Engineer: How does an antibody grip a surface that mixes oily and charged side chains, some on helices and others on loops near the chain ends? That is the problem posed by this acetyltransferase from Rhodobacterales.

The target sequence: MSAPAAPGQPVLTYRPLGPADAPRLHEIGSDWAVVRQLGGWPWPPDRAFTESRSKPYEGGEGFVWGVFEGGRLVGSVGVTRREIGYMFDLADRGRGIARAAVDAAIGFAFASWDWPEIRATTWADNPASARVLARAGFVHWSTRYERSKARRLPVLLHRHRLTRARWEAGR

The starting antibody Fv: VH: EVKLQESGGGLVQPGGSMKLSCVASGFSIYFAFLSWVRQSPEKGLEWVAEIKPKAGKYATHYAESVKGKFIISRDDSKSRLYLQMNSLRAEDTGIYYCVLNDNVYLYFAYWGQGTSVTVSS VL: DIQLTQSPAFMAASPGEKVTITCSVSSSVSTRFFHWYQQKSETSPKPWIYGASKLASGVPVRFSGSGSGTSYSLTISSMEAEDAATYYCQQSSQYPYTFGGGTKLEIK

Structure prediction before any mutation:
Amino acid sequence: MSAPAAPGQPVLTYRPLGPADAPRLHEIGSDWAVVRQLGGWPWPPDRAFTESRSKPYEGGEGFVWGVFEGGRLVGSVGVTRREIGYMFDLADRGRGIARAAVDAAIGFAFASWDWPEIRATTWADNPASARVLARAGFVHWSTRYERSKARRLPVLLHRHRLTRARWEAGR
Amino acid sequence: EVKLQESGGGLVQPGGSMKLSCVASGFSIYFAFLSWVRQSPEKGLEWVAEIKPKAGKYATHYAESVKGKFIISRDDSKSRLYLQMNSLRAEDTGIYYCVLNDNVYLYFAYWGQGTSVTVSS
Amino acid sequence: DIQLTQSPAFMAASPGEKVTITCSVSSSVSTRFFHWYQQKSETSPKPWIYGASKLASGVPVRFSGSGSGTSYSLTISSMEAEDAATYYCQQSSQYPYTFGGGTKLEIK
């Protein structure tokens, strides 16, 4: 399911992840430059963990999409526990994929549930992700040290939020 | 390629019932917001009903003119959307379209070709 | 219910003329949830402009959309014969989703 893309924007499709996606998802999750910017992905790469994420989300409210371009998995986006998270292949960055996927995920989440807001986090040394969130309407509201799972040390974490009212008003 | 194909229309007498079906292909409807929209020369385009995906607990919404007599439903395993229409009246006459909502802007992004419903004696 | 009132209901334009079709909304809606559709005889409507100003796939750049709140417009910078159609505005801000009555545009 996807909307027609505007000229010059990526054409993306979204579906649940499944077991056949595990090898490609593991490739993406085996790149330190990607994983160090995530909160919930292990380092060193753990195939069993990747396989556990290569199935439809089953945790109640929320969802996780595989993100595809031309049938090729380029990353994932999801909103679980009212928090958006995403990861994308480094080779596919700079083409507006994260921006398009985040916009689509936010719209789906607010249309599916009556949540008053969606939350997000970014490590302070990831300004590209913070810009994606800012363009989607998220507002930075807090920063604190949190232990990074992948880096195994405290790192400054920015906390962001997007209220339903702000999303409905547009940006 | 996204395709939506309606079926089940035709001629029905006032007070009668009819069930419309829509088959989706080229995408999974698992995350789709699906609607029926109808059109008549007298009233133009009119949104009829929406059904949310499983994530939205299949919640339904109806236009006031059809509440209590139409029932929207879906079968994700068969990639189908349905509209059960009861207690039909002449004002229900029109072309009925199966439509897919966009996730971001919620416009009707894809339309089927429509199936004609005529309520007449 | 949010009512959408289109003006004019009918319009003819010569090739090359600028065309503006307006849609008045009975209560304020977000530009994100305001849209236009084009429909030609014997076919289903096509998304044309979404989010007030964004062109759907395949829509010529001579089309543009603008507006906010309660007043929206669709503009054709230079009318062409293929632009003859009925145009509908639509809002998806609140249930029930509603359409305007349409503007039938003919080539002269």

Analyst: The structures here are computed, and each outcome comes from comparing predicted interfaces, with nothing measured. Numbering runs sequentially along each chain, without an antibody scheme. At the outset, the Fv has no reliable placement on the target.

Engineer: Call the best design so far the parent. What does S30F in VL CDR1 do?

Analyst: It is expected to enhance affinity greatly, and becomes the parent. The Fv now takes a defined position, with VL Phe30 against target Glu168 and Ala169. A phenyl ring plausibly covers this helix end better than a small hydroxyl, though there are no trustworthy serine contacts to compare.

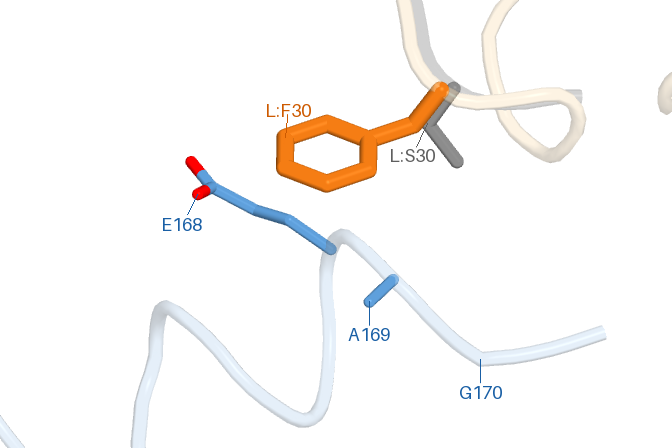
VL S30F beside target Glu168, Ala169 and Gly170, with the old side chain gray, the new one orange and target residues blue. Here and below, any dashes link polar atoms that lie close in one sampled model; some don't hold up in repeat predictions, and the text doesn't count them.

Engineer: And F33W, in the same VL loop?

Analyst: The modelled interaction gets much weaker, so Phe33 stays. Both rings lie against target Trp167 and Glu168. The larger indole may fit less comfortably, but the contacts alone don't explain the loss.

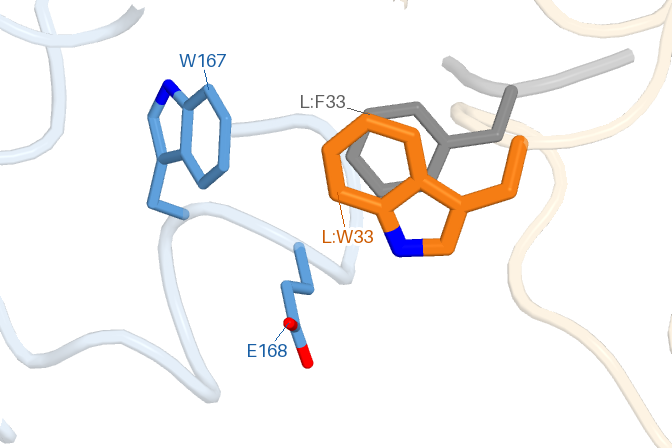
VL F33W with target Trp167 and Glu168.

Engineer: What about G56F in VH CDR2?

Analyst: It comes out far behind in the prediction and is dropped. Glycine only grazes target Ser112, and with phenylalanine the Fv can no longer be placed reliably. Perhaps this part of the loop has no room for a large ring.

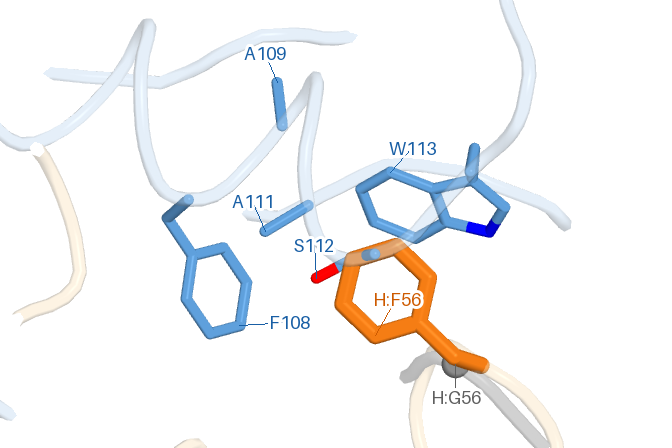
VH G56F laid onto the parent's pose, near target Phe108, Ala111, Ser112 and Trp113.

Engineer: The next step is T31L in VL CDR1.

Analyst: Predicted affinity is about unchanged, and the parent keeps threonine. A hydrogen bond to target Arg171 gives way to leucine packing against the same residue. Either the two contacts are worth about the same, or neither matters much.

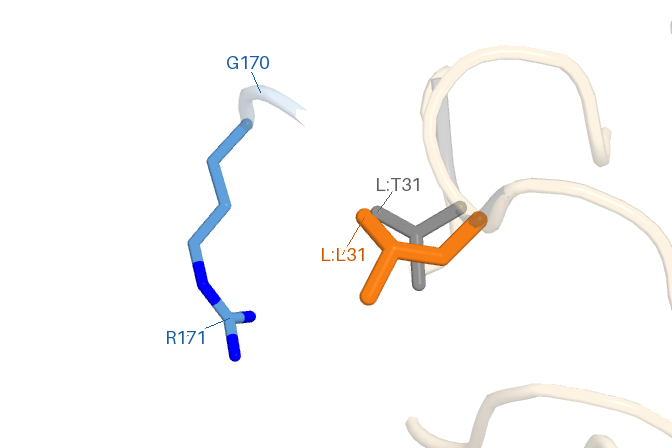
VL T31L with target Gly170 and Arg171.

Engineer: How does N103V in VH CDR3 fare?

Analyst: This variant is predicted to bind far more tightly, and the replacement is carried forward. Asparagine touches only target Phe108, whereas valine also reaches target Met1, Ala104 and Gly107. That patch is largely nonpolar, so a compact hydrocarbon probably suits it better than an amide needing hydrogen-bond partners. Elsewhere, VH Ser28 gains a backbone-to-backbone hydrogen bond with target Met1, and VH Ala109 meets target Pro4.

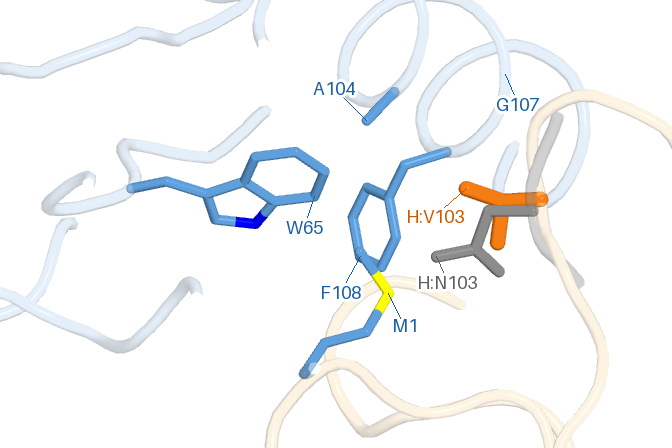
VH N103V among target Met1, Trp65, Ala104, Gly107 and Phe108.

Engineer: Back in VH CDR2, what happens with G56P?

Analyst: It comes out ahead in the prediction and joins the parent. Proline rests against target Ser112, which glycine hardly reaches, although the backbone of VH Ala55 loses a hydrogen bond to target Trp113. The small ring may add contact and stiffen the loop without the bulk of phenylalanine.

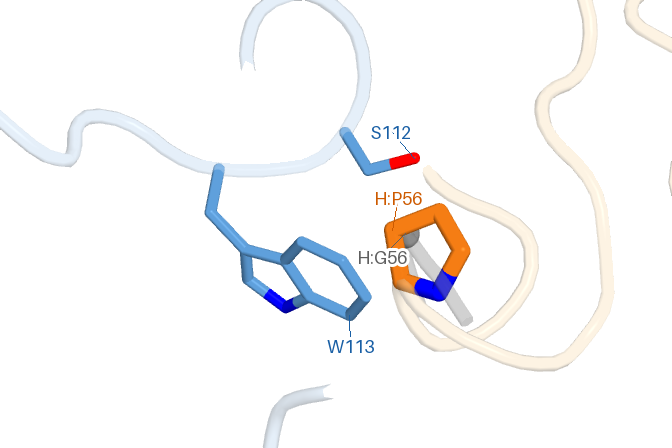
VH G56P with target Ser112 and Trp113.

Engineer: What does F33L do in VL?

Analyst: It is expected to reduce affinity sharply, so the parent stands. Leucine makes no lasting target contact in place of the ring's packing on Trp167 and Glu168. VH Phe27 also loses target Ser2, and VH Val103 loses target Gly107, suggesting that the disturbance spreads across the interface.

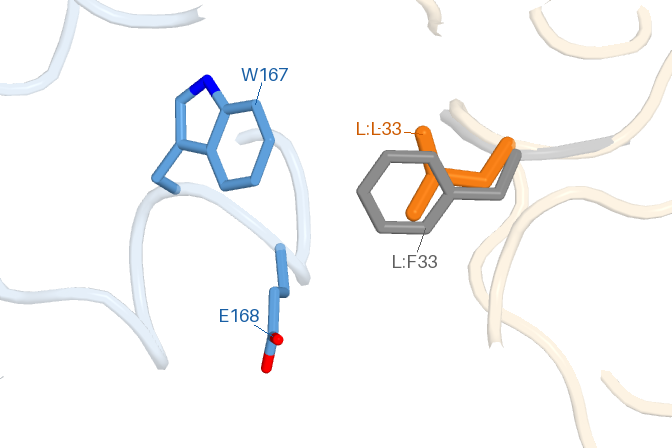
VL F33L beside target Trp167 and Glu168.

Engineer: And V103Q in VH?

Analyst: That design is predicted to bind more weakly, and valine stays. Glutamine keeps target Met1 but gives up Ala104, Gly107 and Phe108, while VH Phe27 loses target Ser2. As with asparagine, a polar amide seems a poorer match for this helix face.

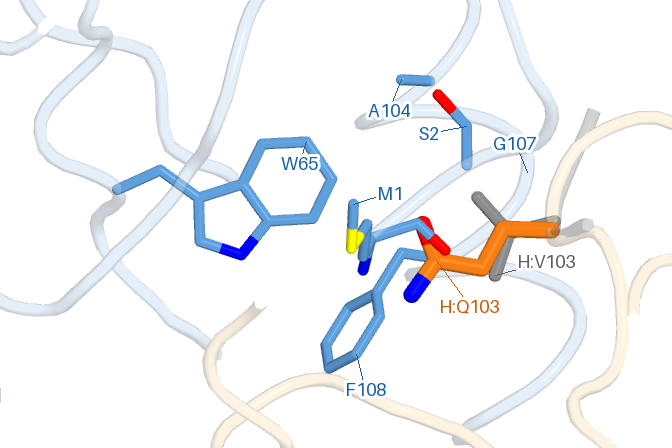
VH V103Q among target Met1, Ser2, Trp65, Ala104, Gly107 and Phe108.

Engineer: What about Y50H, in the VL framework?

Analyst: It comes out about level in the prediction and isn't adopted. Tyrosine just brushes target Ala6, and histidine has no persistent contact. VH Asp102 and Tyr110 pick up target Ala3 while VH Phe27 loses target Ser2, shifts that may roughly cancel.

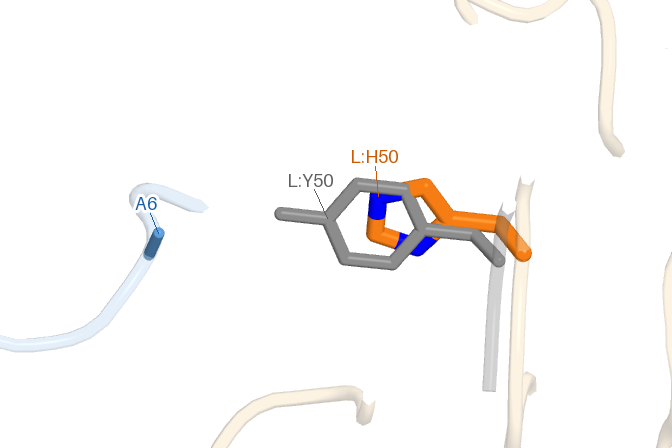
VL Y50H near target Ala6.

Engineer: How does the replacement F33N in VL compare?

Analyst: The modelled interaction is about as strong as the parent's, and Phe33 is retained. Like leucine, asparagine lets go of target Trp167 and Glu168. Here, however, VH Val104 gains contact with that tryptophan, while VH Phe27 loses target Met1. The new packing may compensate, but that is a tentative explanation of why asparagine is tolerated and leucine isn't.

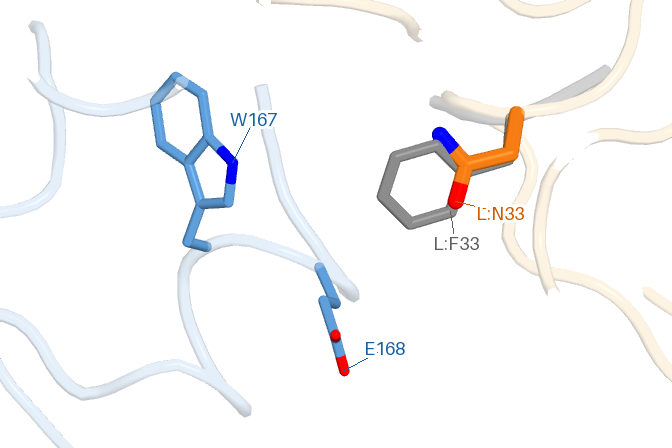
VL F33N with target Trp167 and Glu168.

Engineer: What follows from F30I in VL?

Analyst: Expected affinity hardly moves, so the parent is unchanged. Isoleucine holds target Glu168 but not Ala169. In addition, VH Val103 loses target Ala104, and VH Val104 loses target Asp103. Given how serine compares, the position seems to benefit from hydrophobic bulk without needing an aromatic ring.

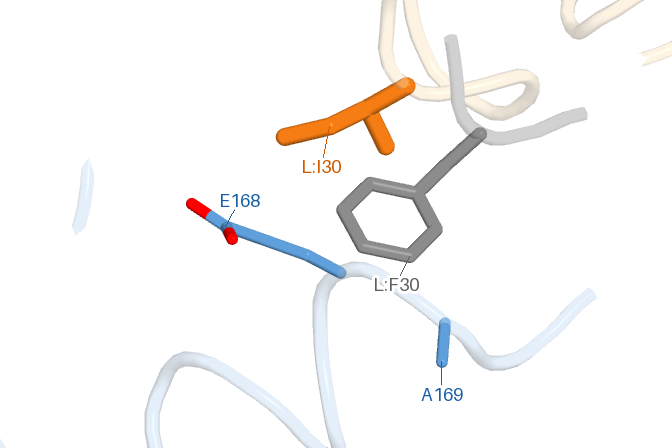
VL F30I beside target Glu168 and Ala169.

Engineer: And its VL neighbour, with T31N?

Analyst: The prediction is essentially a tie, and threonine remains. In this parent it only skims target Arg171, and asparagine makes no stable contact. Together with the leucine result, that suggests this side chain contributes little.

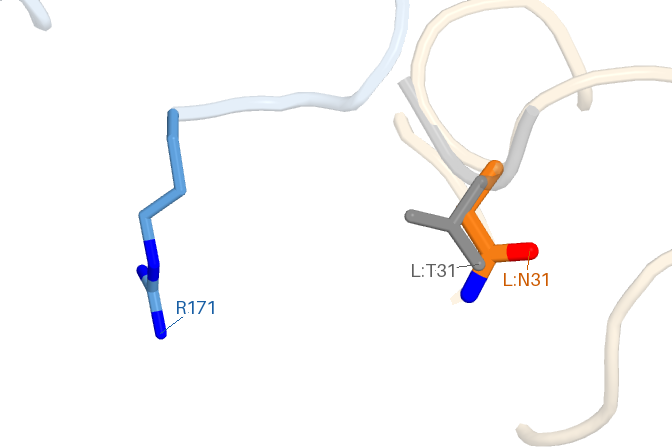
VL T31N near target Arg171.

Engineer: What does the step R32F do in that VL loop?

Analyst: It falls far behind in the prediction and is discarded. VL Arg32 both lies against target Trp167 and hydrogen-bonds to its backbone. Phenylalanine's side chain cannot donate that bond, and it touches target Arg171 instead. VH Phe27 also loses target Ser2, and VH Val103 loses target Gly107.

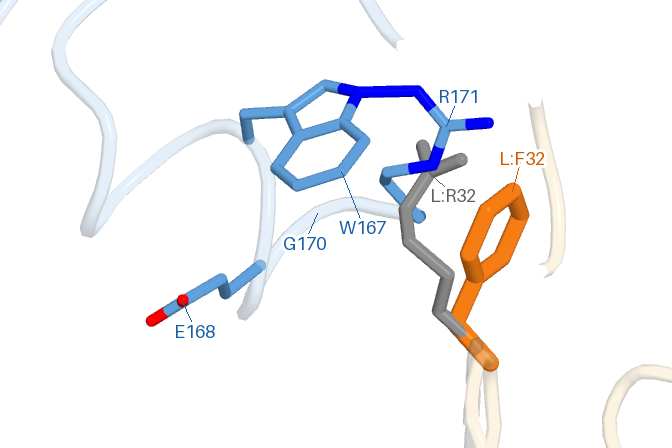
VL R32F with target Trp167, Glu168, Gly170 and Arg171.

Engineer: And R32W at the same position?

Analyst: The Fv is predicted to bind much more weakly, so arginine stays. Tryptophan likewise trades target Trp167 for Arg171, while VH Phe27 loses target Ser2 and VH Ala109 loses target Pro4. Indole has a hydrogen-bond donor, but probably cannot place it where arginine's long, flexible side chain can.

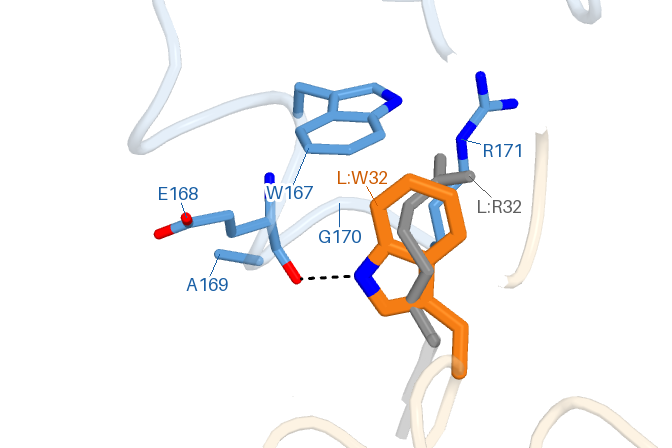
VL R32W with target Trp167, Glu168, Ala169, Gly170 and Arg171.

Engineer: Which design is best overall?

Analyst: The one carrying VL S30F, VH N103V and VH G56P. It has a confidently modelled interface and is predicted to bind far more tightly than the starting Fv.

Its sequence: VH: EVKLQESGGGLVQPGGSMKLSCVASGFSIYFAFLSWVRQSPEKGLEWVAEIKPKAPKYATHYAESVKGKFIISRDDSKSRLYLQMNSLRAEDTGIYYCVLNDVVYLYFAYWGQGTSVTVSS VL: DIQLTQSPAFMAASPGEKVTITCSVSSSVFTRFFHWYQQKSETSPKPWIYGASKLASGVPVRFSGSGSGTSYSLTISSMEAEDAATYYCQQSSQYPYTFGGGTKLEIK

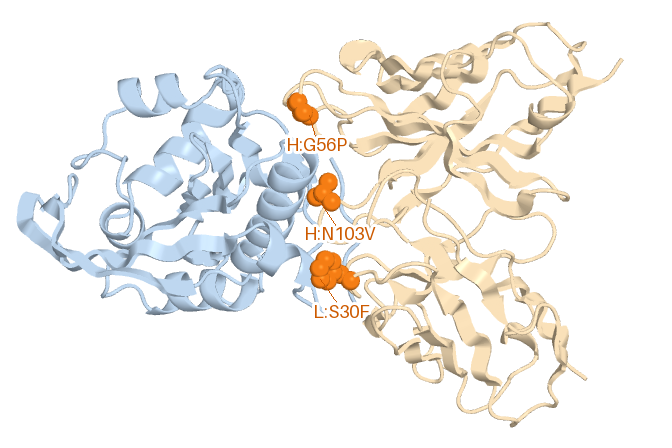
The whole final complex, with the target pale blue, the binder pale orange and side chains that differ from the start as orange spheres.

Engineer: So what does this target want from a binder?

Analyst: The predictions favor nonpolar cover for the helix around target Phe108. At VH 103, compact valine does better than either amide, and at VH 56, proline beats glycine beside target Ser112. VH Phe31, Phe33, Pro53 and Ala55 also surround target Phe108, while VH Phe27, Ser28, Ala109 and Tyr110 hold the target's N-terminus, though no replacement tests those positions.

Near the target's C-terminus, the predictions favor a sizeable hydrophobe at VL 30, either phenylalanine or isoleucine, and arginine at VL 32 to reach the backbone of target Trp167. Phenylalanine suits VL 33, with asparagine tolerated, and VL 31 and 50 appear permissive. They argue against tryptophan or leucine at VL 33, aromatic rings in place of VL Arg32, phenylalanine at VH 56, and polar amides at VH 103.